# A nanobody against the MATH domain of At2g42465

The starting design is a nanobody (VHH) that takes up no reliable position on its target, the MATH domain of the Arabidopsis thaliana MATH domain and coiled-coil domain-containing protein At2g42465. All structures and binding outcomes here are computational estimates, and none has been measured.

Target sequence: RKALTLTVTNFSQKSSPINSPPFPSGGCNWYIKFYPKGSADDNYLSLFLSPDDPKSLGLNWKRRANFYFVLLNQSGKELHRTPEIGDQWFCDDSLSWGFPQTLPRKKLLDKIFLDNDRFNIEIYI

Starting nanobody: EVQLVESGGGLVQAGGSLRLSCAASGFGFSLEPMDWYRQAPGKQRVVVASITNLGAASYSNSVKGRFTISRDNAKNTVYLQMNSLKPEDTAVYYCAAEAPLKGAWLFRRYWGQGTQVTVSS

Folding the sequences together gives this model.
Amino acid sequence: RKALTLTVTNFSQKSSPINSPPFPSGGCNWYIKFYPKGSADDNYLSLFLSPDDPKSLGLNWKRRANFYFVLLNQSGKELHRTPEIGDQWFCDDSLSWGFPQTLPRKKLLDKIFLDNDRFNIEIYI
Amino acid sequence: EVQLVESGGGLVQAGGSLRLSCAASGFGFSLEPMDWYRQAPGKQRVVVASITNLGAASYSNSVKGRFTISRDNAKNTVYLQMNSLKPEDTAVYYCAAEAPLKGAWLFRRYWGQGTQVTVSS
């Protein structure tokens, strides 16, 4: 089930990580962490799911989720779909789970298939 | 491997100042937020300051107006300037990061070994 759509605007100008607004799912708040140039600085798009405000959750907190991401252009054409990450525990030792490489950034920049330098990221939980 | 190494602690008189440094390696430092925590004797470790990858700072109420967190992404270093120090600021100060290993599918919280700050009356 779709939990959030994050719209990325002015994509060619983005270099720093982008966090979605927090959104509820499964009795917790979450956010998407998007790296336009990669969490390893390798020019892949990276996507991670994180619990919102983990510093406020106490020492022994745990949260659990199954999820996958879909990247779409503005007209709704699917650009990429990740595998599903199943039943991952989020805690102080595993704060975020996700995909360090989804698409090469170059693939999006070398082709004019993003409408108005924009695309959408959907997360299904 | 992620490494965080604090320095700059010591003994200082009340009203004095210290500047802590934390040298970071093993992750994309310029991409990630950084934190300072402290642990006073017999107390829980608590956050005192945080800074985003873009430089936006936040502070606990107990240190707001006296402490300043900053970062130098070219040197992979985060700083805590501590002014108007009080005996209540006596603690071990820890640098912390929430970061992935390069290429990793998950983020972890990493800690330095800490640096002692002692404020005498």

Residues are numbered sequentially along each chain, without an antibody numbering scheme. Each mutant is made from the running best and compared with it, beginning with the starting design.

## The CDR loops and the target surface

The first mutant has tyrosine in place of both Leu31 in the binder's CDR1 and Arg109 in its CDR3, and it is predicted to diminish binding. Neither this mutant nor its parent can be placed on the target with confidence, so contacts cannot explain the difference. The starting design remains the running best.

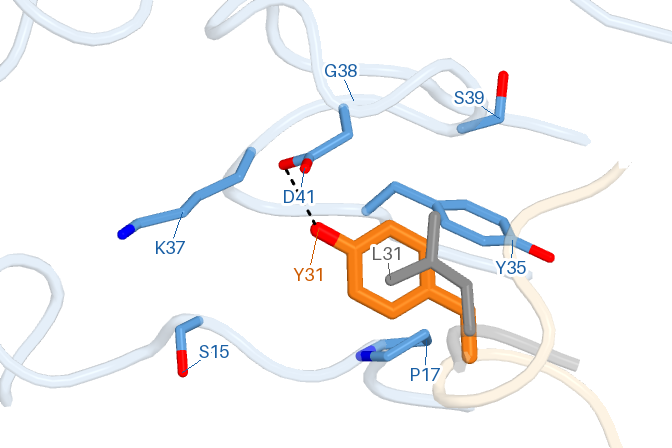
Tyrosine in place of binder Leu31, with the old side chain gray, the new one orange and target residues, including Pro17, Tyr35 and Ser39, blue. Each close-up shows one of several predicted models, with close polar atoms joined by dashes; the text counts only contacts that most of the models share.

Methionine in place of Trp105, in CDR3, is predicted to boost binding. The nanobody now adopts a defined position, with Met105 lying against target Ile85 and Phe99 and its backbone hydrogen bonded to that of target Gly98. A slender, flexible side chain may fit this hydrophobic patch better than a bulky indole, letting the backbones approach. This mutant becomes the running best.

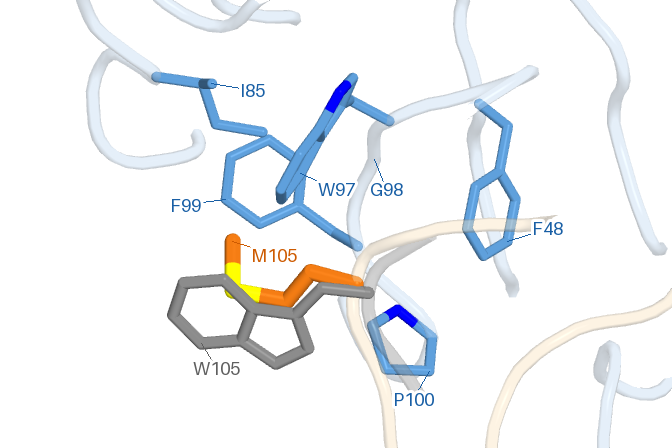
Methionine in place of binder Trp105, shown with target Ile85, Gly98 and Phe99.

Glutamine in place of Leu54 in CDR2, together with isoleucine in place of the binder's Pro100 in CDR3, is predicted to boost binding. Leu54 only grazes target Ser16, whereas the glutamine hydrogen bonds to it. The proline has no stable partner, whereas the isoleucine rests against target Phe48. Elsewhere, binder Lys102 gains contact with target Ala40, and binder Glu32 loses a salt bridge to target Lys33. Each new side chain suits its neighbor, polar beside polar and hydrophobic beside aromatic, so either or both may account for the gain. Both are carried forward.

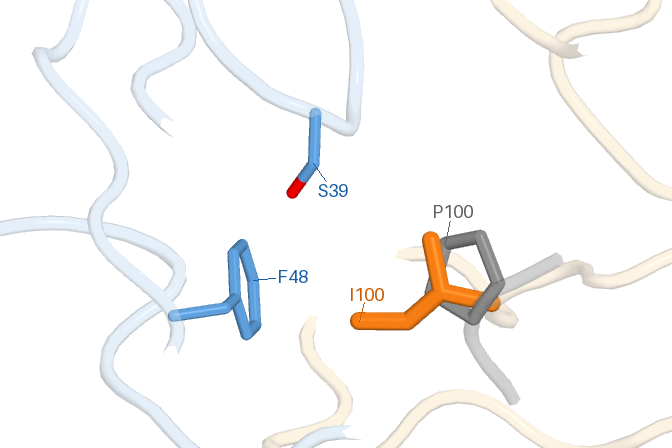
Isoleucine in place of binder Pro100, shown with target Ser39 and Phe48.

## Around target Lys55 and Leu95

Alanine in place of the binder's Asp35, in CDR1, leaves predicted binding essentially unchanged. The aspartate forms a salt bridge with Lys55, in a helix of the target, while alanine makes no lasting contact. The bridge may be worth little overall, perhaps because pairing the charges costs them some hydration. The running best keeps Asp35.

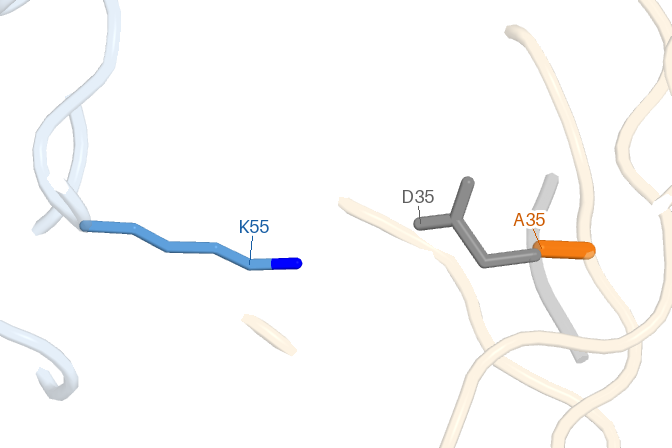
Alanine in place of binder Asp35, shown with target Lys55.

With valine in place of Glu98 and tyrosine in place of Arg108, both in CDR3, binding is predicted to diminish. Locally, little changes: valine lies against target Leu95 as the glutamate does, and position 108 trades faint contact with target Asp93 and Leu95 for faint contact with Asp93 and Ser94. Farther away, the salt bridges from binder Asp35 to target Lys55 and from binder Arg109 to target Asp92 disappear, as does the hydrogen bond from binder Gln54 to target Ser16. Losses across all three CDRs suggest a shift in how the nanobody sits. Neither substitution is kept.

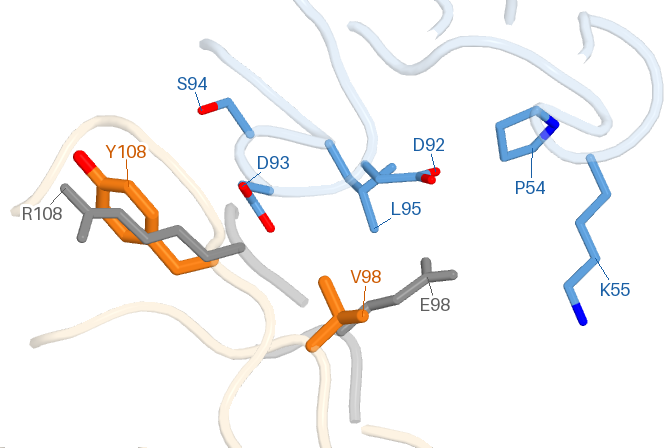
Valine in place of binder Glu98 and tyrosine in place of Arg108, shown with target Lys55 and Asp92 through Leu95.

Aspartate in place of binder Glu98 is predicted to diminish binding sharply. Both residues carry the same charge and both meet target Leu95, so the contacts do not explain the drop. Aspartate and valine are both shorter than glutamate, which hints that reach matters here, although valine appears only alongside another substitution. Glu98 stays.

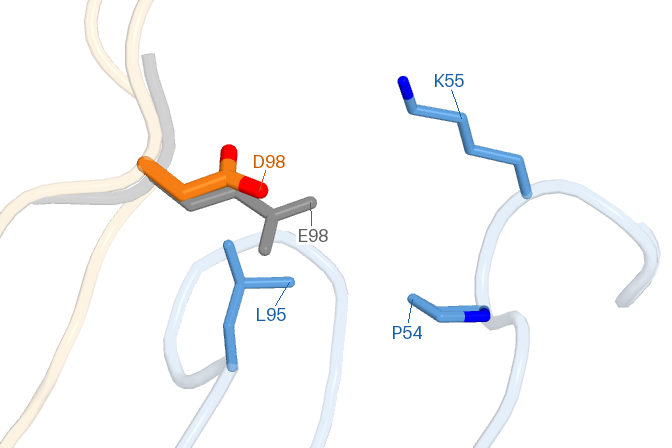
Aspartate in place of binder Glu98, shown with target Pro54, Lys55 and Leu95.

## The target's strands and their surroundings

The next mutant has alanine in place of Glu32 in CDR1 and isoleucine in place of Leu106 in CDR3, a pairing predicted to diminish binding. Glu32 both lies against target Tyr35 and hydrogen bonds to it, and alanine does neither. Isoleucine retains the leucine's contacts with target Ser94 and Trp97, while binder Glu98 picks up a salt bridge to target Lys33. Losing the hold on Tyr35 is the more visible explanation, but the altered branching at position 106 could also contribute. The running best is unchanged.

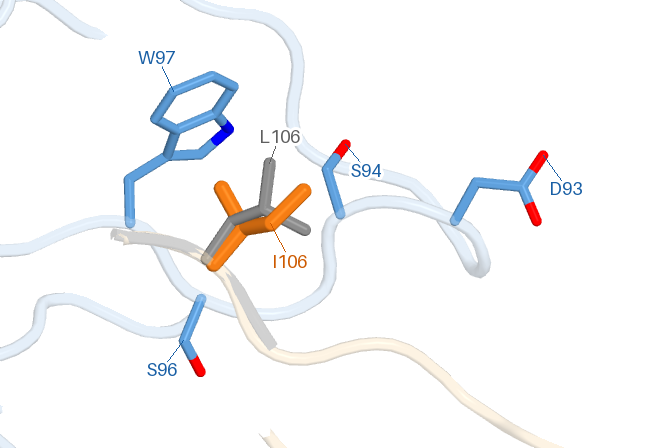
Isoleucine in place of binder Leu106, shown with target Ser94, Ser96 and Trp97.

Leucine in place of binder Met105 is predicted to diminish binding. The backbone hydrogen bond to target Gly98 survives, but the packing moves from target Ile85, Gly98 and Phe99 to target Trp97 and Pro100. Binder Lys102 also loses contact with target Ala40. Since both leucine and tryptophan fare worse than methionine, hydrophobicity alone seems insufficient, and an unbranched, flexible chain may fit best. Met105 is retained.

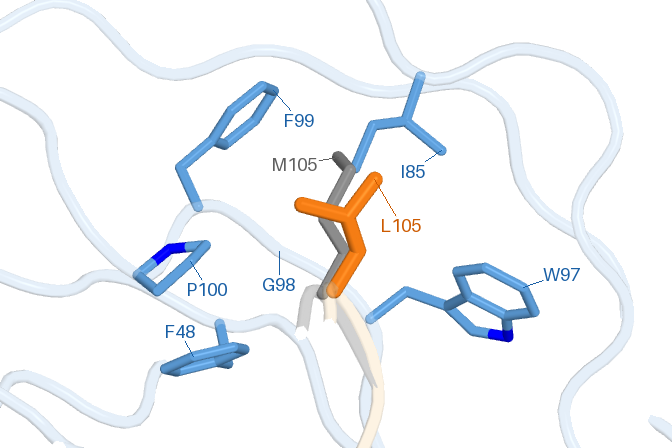
Leucine in place of binder Met105, shown with target Ile85 and Trp97 through Pro100.

With tyrosine in place of Ser50, in CDR2, predicted binding diminishes. The serine just brushes target Lys55, and the tyrosine finds no consistent partner despite its size. A large ring may be hard to accommodate here, though so small a change in contacts leaves the cause uncertain. Ser50 stays.

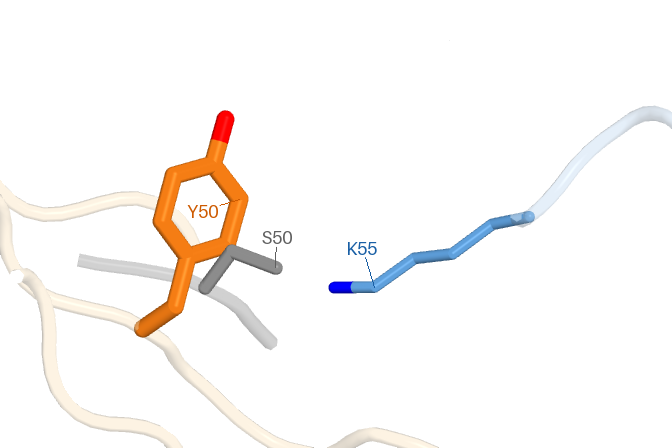
Tyrosine in place of binder Ser50, shown with target Lys55.

Tyrosine in place of Ala104 and isoleucine in place of Arg109, both in CDR3, are together predicted to diminish binding greatly. In the running best, Ala104 lightly touches target Phe48 and Pro100, and Arg109 forms a salt bridge with target Asp92. The mutant has no dependable binding position at all. Isoleucine cannot pair with a carboxylate, and tyrosine could crowd its neighbors, but this mutant alone cannot separate those effects. Both substitutions are dropped.

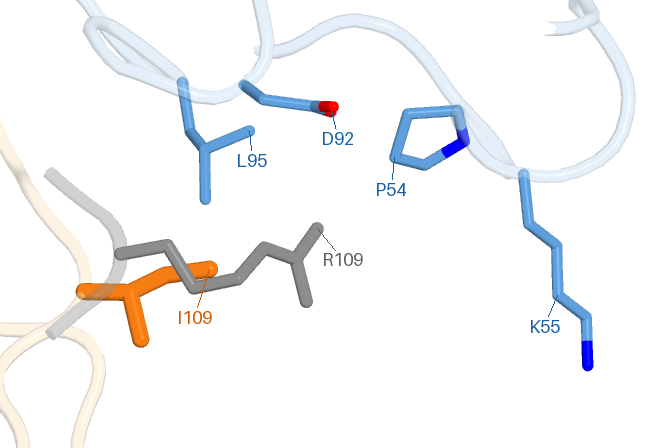
Isoleucine in place of binder Arg109, shown with target Asp92 and Leu95.

## CDR1, CDR3 and their neighbors

Threonine in place of Leu31 with tryptophan in place of Asp35, both in CDR1, is predicted to diminish binding markedly. Leu31 spans target Pro17, Tyr35 and Ser39, while the smaller threonine reaches only Pro17. Tryptophan gives up the salt bridge to target Lys55 and gains no steady contact in return. Because alanine removes that bridge at no evident cost, the likelier causes are lost packing at position 31, added bulk at binder position 35, or both. Neither substitution is carried forward.

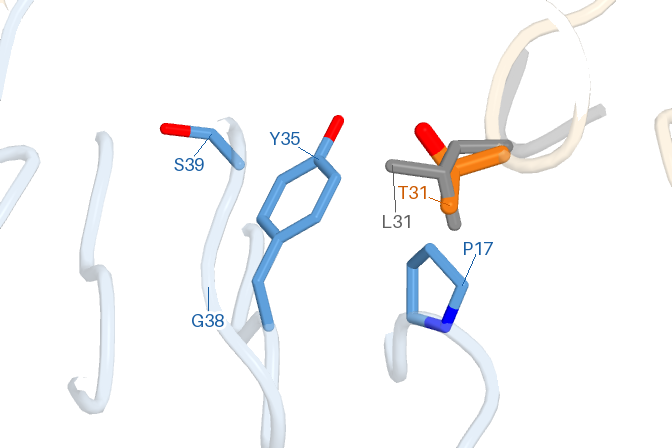
Threonine in place of binder Leu31, shown with target Pro17, Tyr35 and Ser39.

Proline in place of Gly28 in CDR1 with histidine in place of Leu106 in CDR3 is predicted to boost binding. The glycine has no regular partner, whereas proline sits against Ala40 in a target loop and may also stiffen CDR1. Histidine meets target Ser94 and Trp97 as leucine does, and its polar ring plausibly suits a site with both a hydroxyl and an indole. The gain comes even though binder Lys102 leaves target Ala40 and binder Met105 no longer packs against target Ile85 and Gly98. The credit cannot be divided between the substitutions, and both enter the running best.

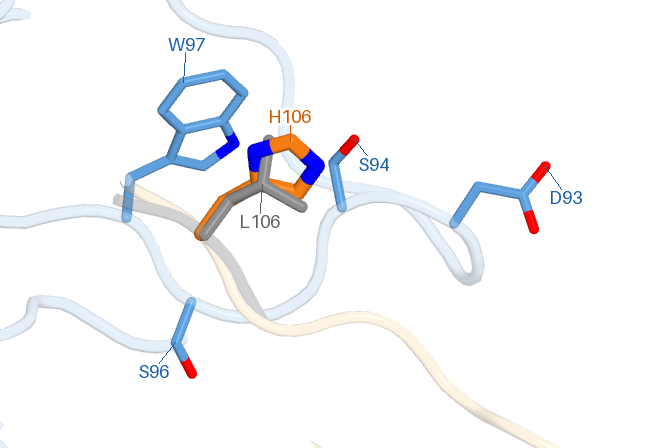
Histidine in place of binder Leu106, shown with target Ser94 and Trp97.

Methionine in place of binder Glu32 is predicted to diminish binding. The glutamate's hydrogen bond and close contact with target Tyr35 give way to glancing contact with Tyr35 and Ser39. Binder Leu31 also loses target Tyr35 and gains Asp41, while binder Asn53 comes against target Pro17. Methionine has similar length but is a poor hydrogen bond acceptor, which suggests that the polar tip matters. Glu32 remains.

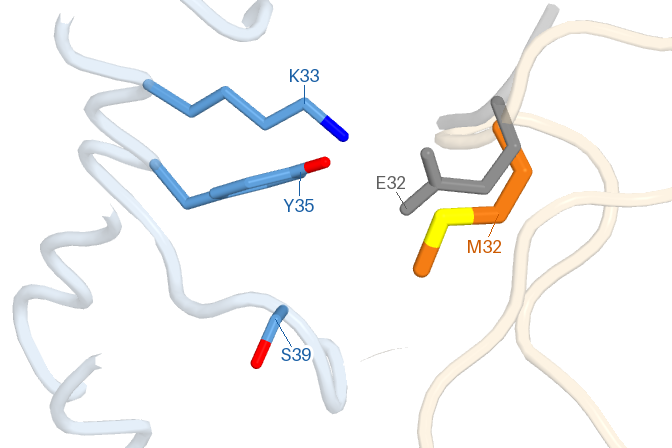
Methionine in place of binder Glu32, shown with target Lys33, Tyr35 and Ser39.

When the binder has lysine in place of Glu32 and aspartate in place of Ser50, binding is predicted to diminish steeply. In the running best, Glu32 hydrogen bonds to target Tyr35, and Ser50 now hydrogen bonds to target Lys55. The mutant cannot be reliably positioned. A positive charge near target Lys33 could be repelled, but the effect of the new aspartate is not isolated. Neither substitution is kept.

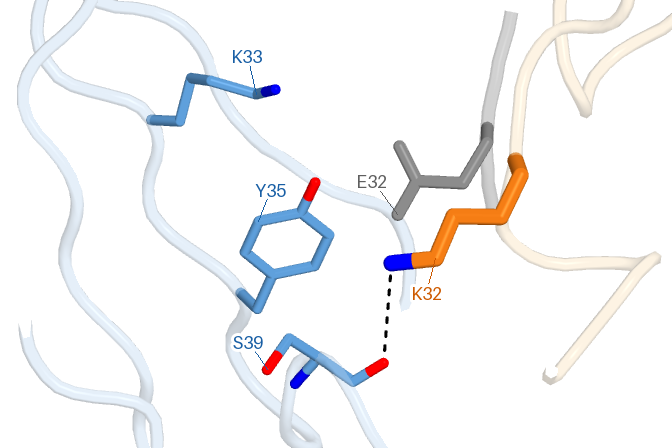
Lysine in place of binder Glu32, shown with target Lys33, Tyr35 and Ser39.

Valine in place of Ile100, in CDR3, is predicted to diminish binding. Both side chains lie against target Phe48, so no lost partner explains the result. Valine is smaller by one carbon and may simply cover the ring less fully. The running best keeps isoleucine.

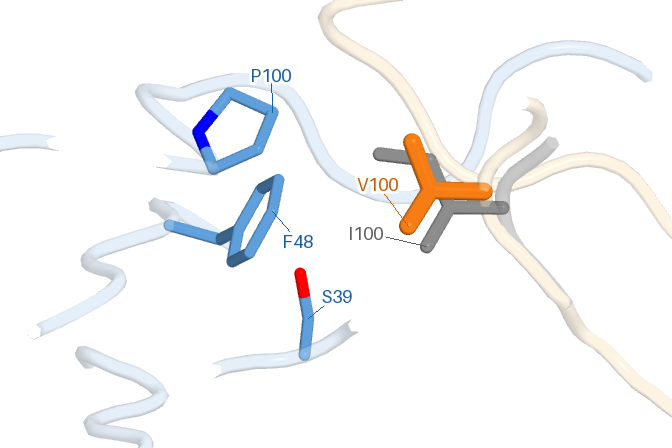
Valine in place of binder Ile100, shown with target Ser39, Phe48 and Pro100.

Tyrosine in place of binder Ala104, combined with lysine in place of Arg109, leaves predicted binding about level. Tyrosine, like alanine, only skims target Pro100. Arg109, which in this running best rests on target Leu95, becomes a lysine in light contact with Asp92 and Leu95. Tyrosine at position 104 can therefore be tolerated, which points toward isoleucine at 109, and perhaps the loss of charge, as the problem in the earlier pairing. That inference is tentative because the two mutants have different parents. The running best stays as it is.

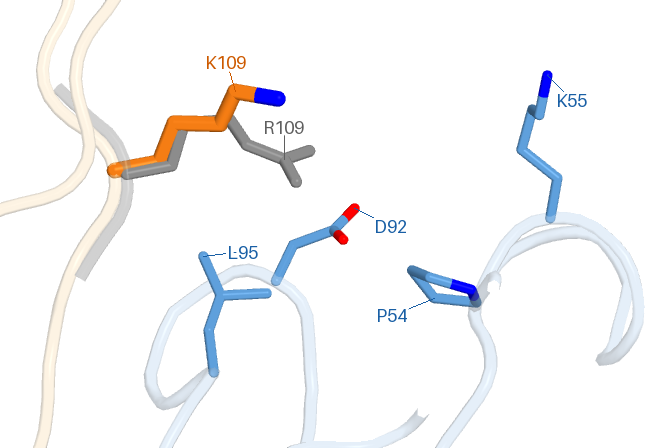
Lysine in place of binder Arg109, shown with target Asp92 and Leu95.

A binder with glutamine in place of Glu32 and arginine in place of Ser50 is predicted to have diminished binding. Glutamine preserves the hydrogen bond to target Tyr35 but not the packing. Arginine loses the serine's hydrogen bond to target Lys55 and may be repelled by that lysine. Elsewhere, binder Leu31 exchanges target Pro17 for Asp41, and binder Arg108 gains a salt bridge to target Asp93. Either substitution could be responsible, and neither is adopted.

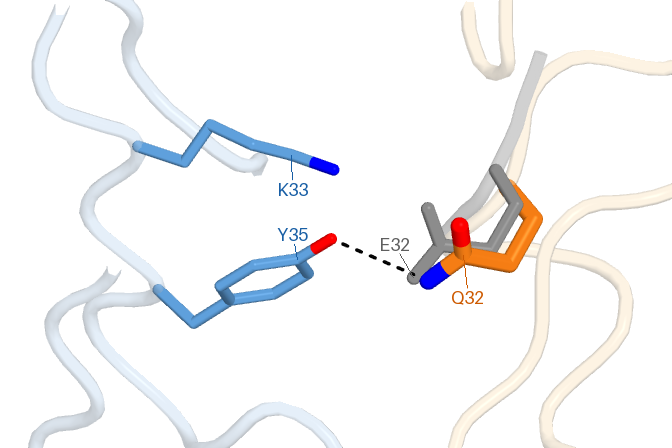
Glutamine in place of binder Glu32, shown with target Lys33 and Tyr35.

## The interface as a whole

The best design of the series differs from the start by proline in place of Gly28, glutamine in place of Leu54, isoleucine in place of Pro100, methionine in place of Trp105 and histidine in place of Leu106. It is predicted to bind far better than the starting design, with moderate confidence in the modelled interface.

Best design: EVQLVESGGGLVQAGGSLRLSCAASGFPFSLEPMDWYRQAPGKQRVVVASITNQGAASYSNSVKGRFTISRDNAKNTVYLQMNSLKPEDTAVYYCAAEAILKGAMHFRRYWGQGTQVTVSS

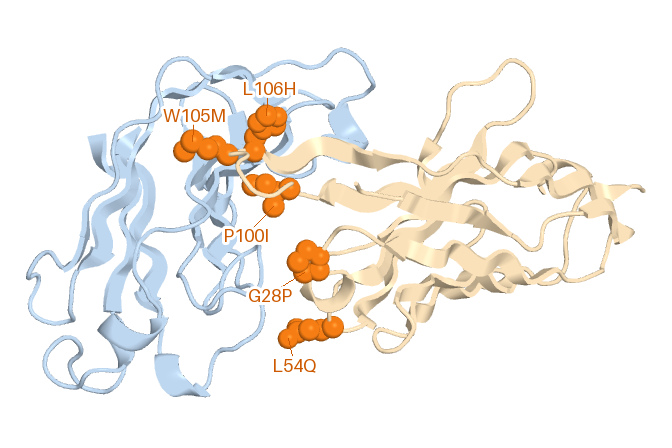
The whole final complex, with the target pale blue, the binder pale orange and the side chains that differ from the start as orange spheres.

The predictions favor a CDR3 that lies along the target strand from Ser94 to Phe99. Binder Met105 forms a backbone hydrogen bond with target Gly98 and rests on Phe99. Binder Phe107, which is never varied, bonds to the backbone of target Leu95 and Ser96 and nestles against Tyr35, Phe48 and Ser96. The preferred binder side chains are flexible methionine at 105, isoleucine at 100 against target Phe48, and glutamate at 98 against target Leu95. Histidine at 106, beside target Ser94 and Trp97, is favored jointly with proline at 28 on target Ala40, and a long, positively charged residue appears suitable at 109.

In the other loops, the predictions favor leucine at 31 across target Pro17, Tyr35 and Ser39, glutamate at 32 for target Tyr35, and a small polar serine at 50 near target Lys55. Glutamine at 54, favored in company with Ile100, supplies a hydrogen bond to target Ser16. The salt bridge from binder Asp35 appears dispensable.

They disfavor shortening binder positions 98 or 100, putting leucine or tryptophan at 105, replacing Glu32 and adding bulk at 50. Paired substitutions also argue against lysine at 32 with aspartate at 50, threonine at 31 with tryptophan at 35, and tyrosine at 104 with isoleucine at 109.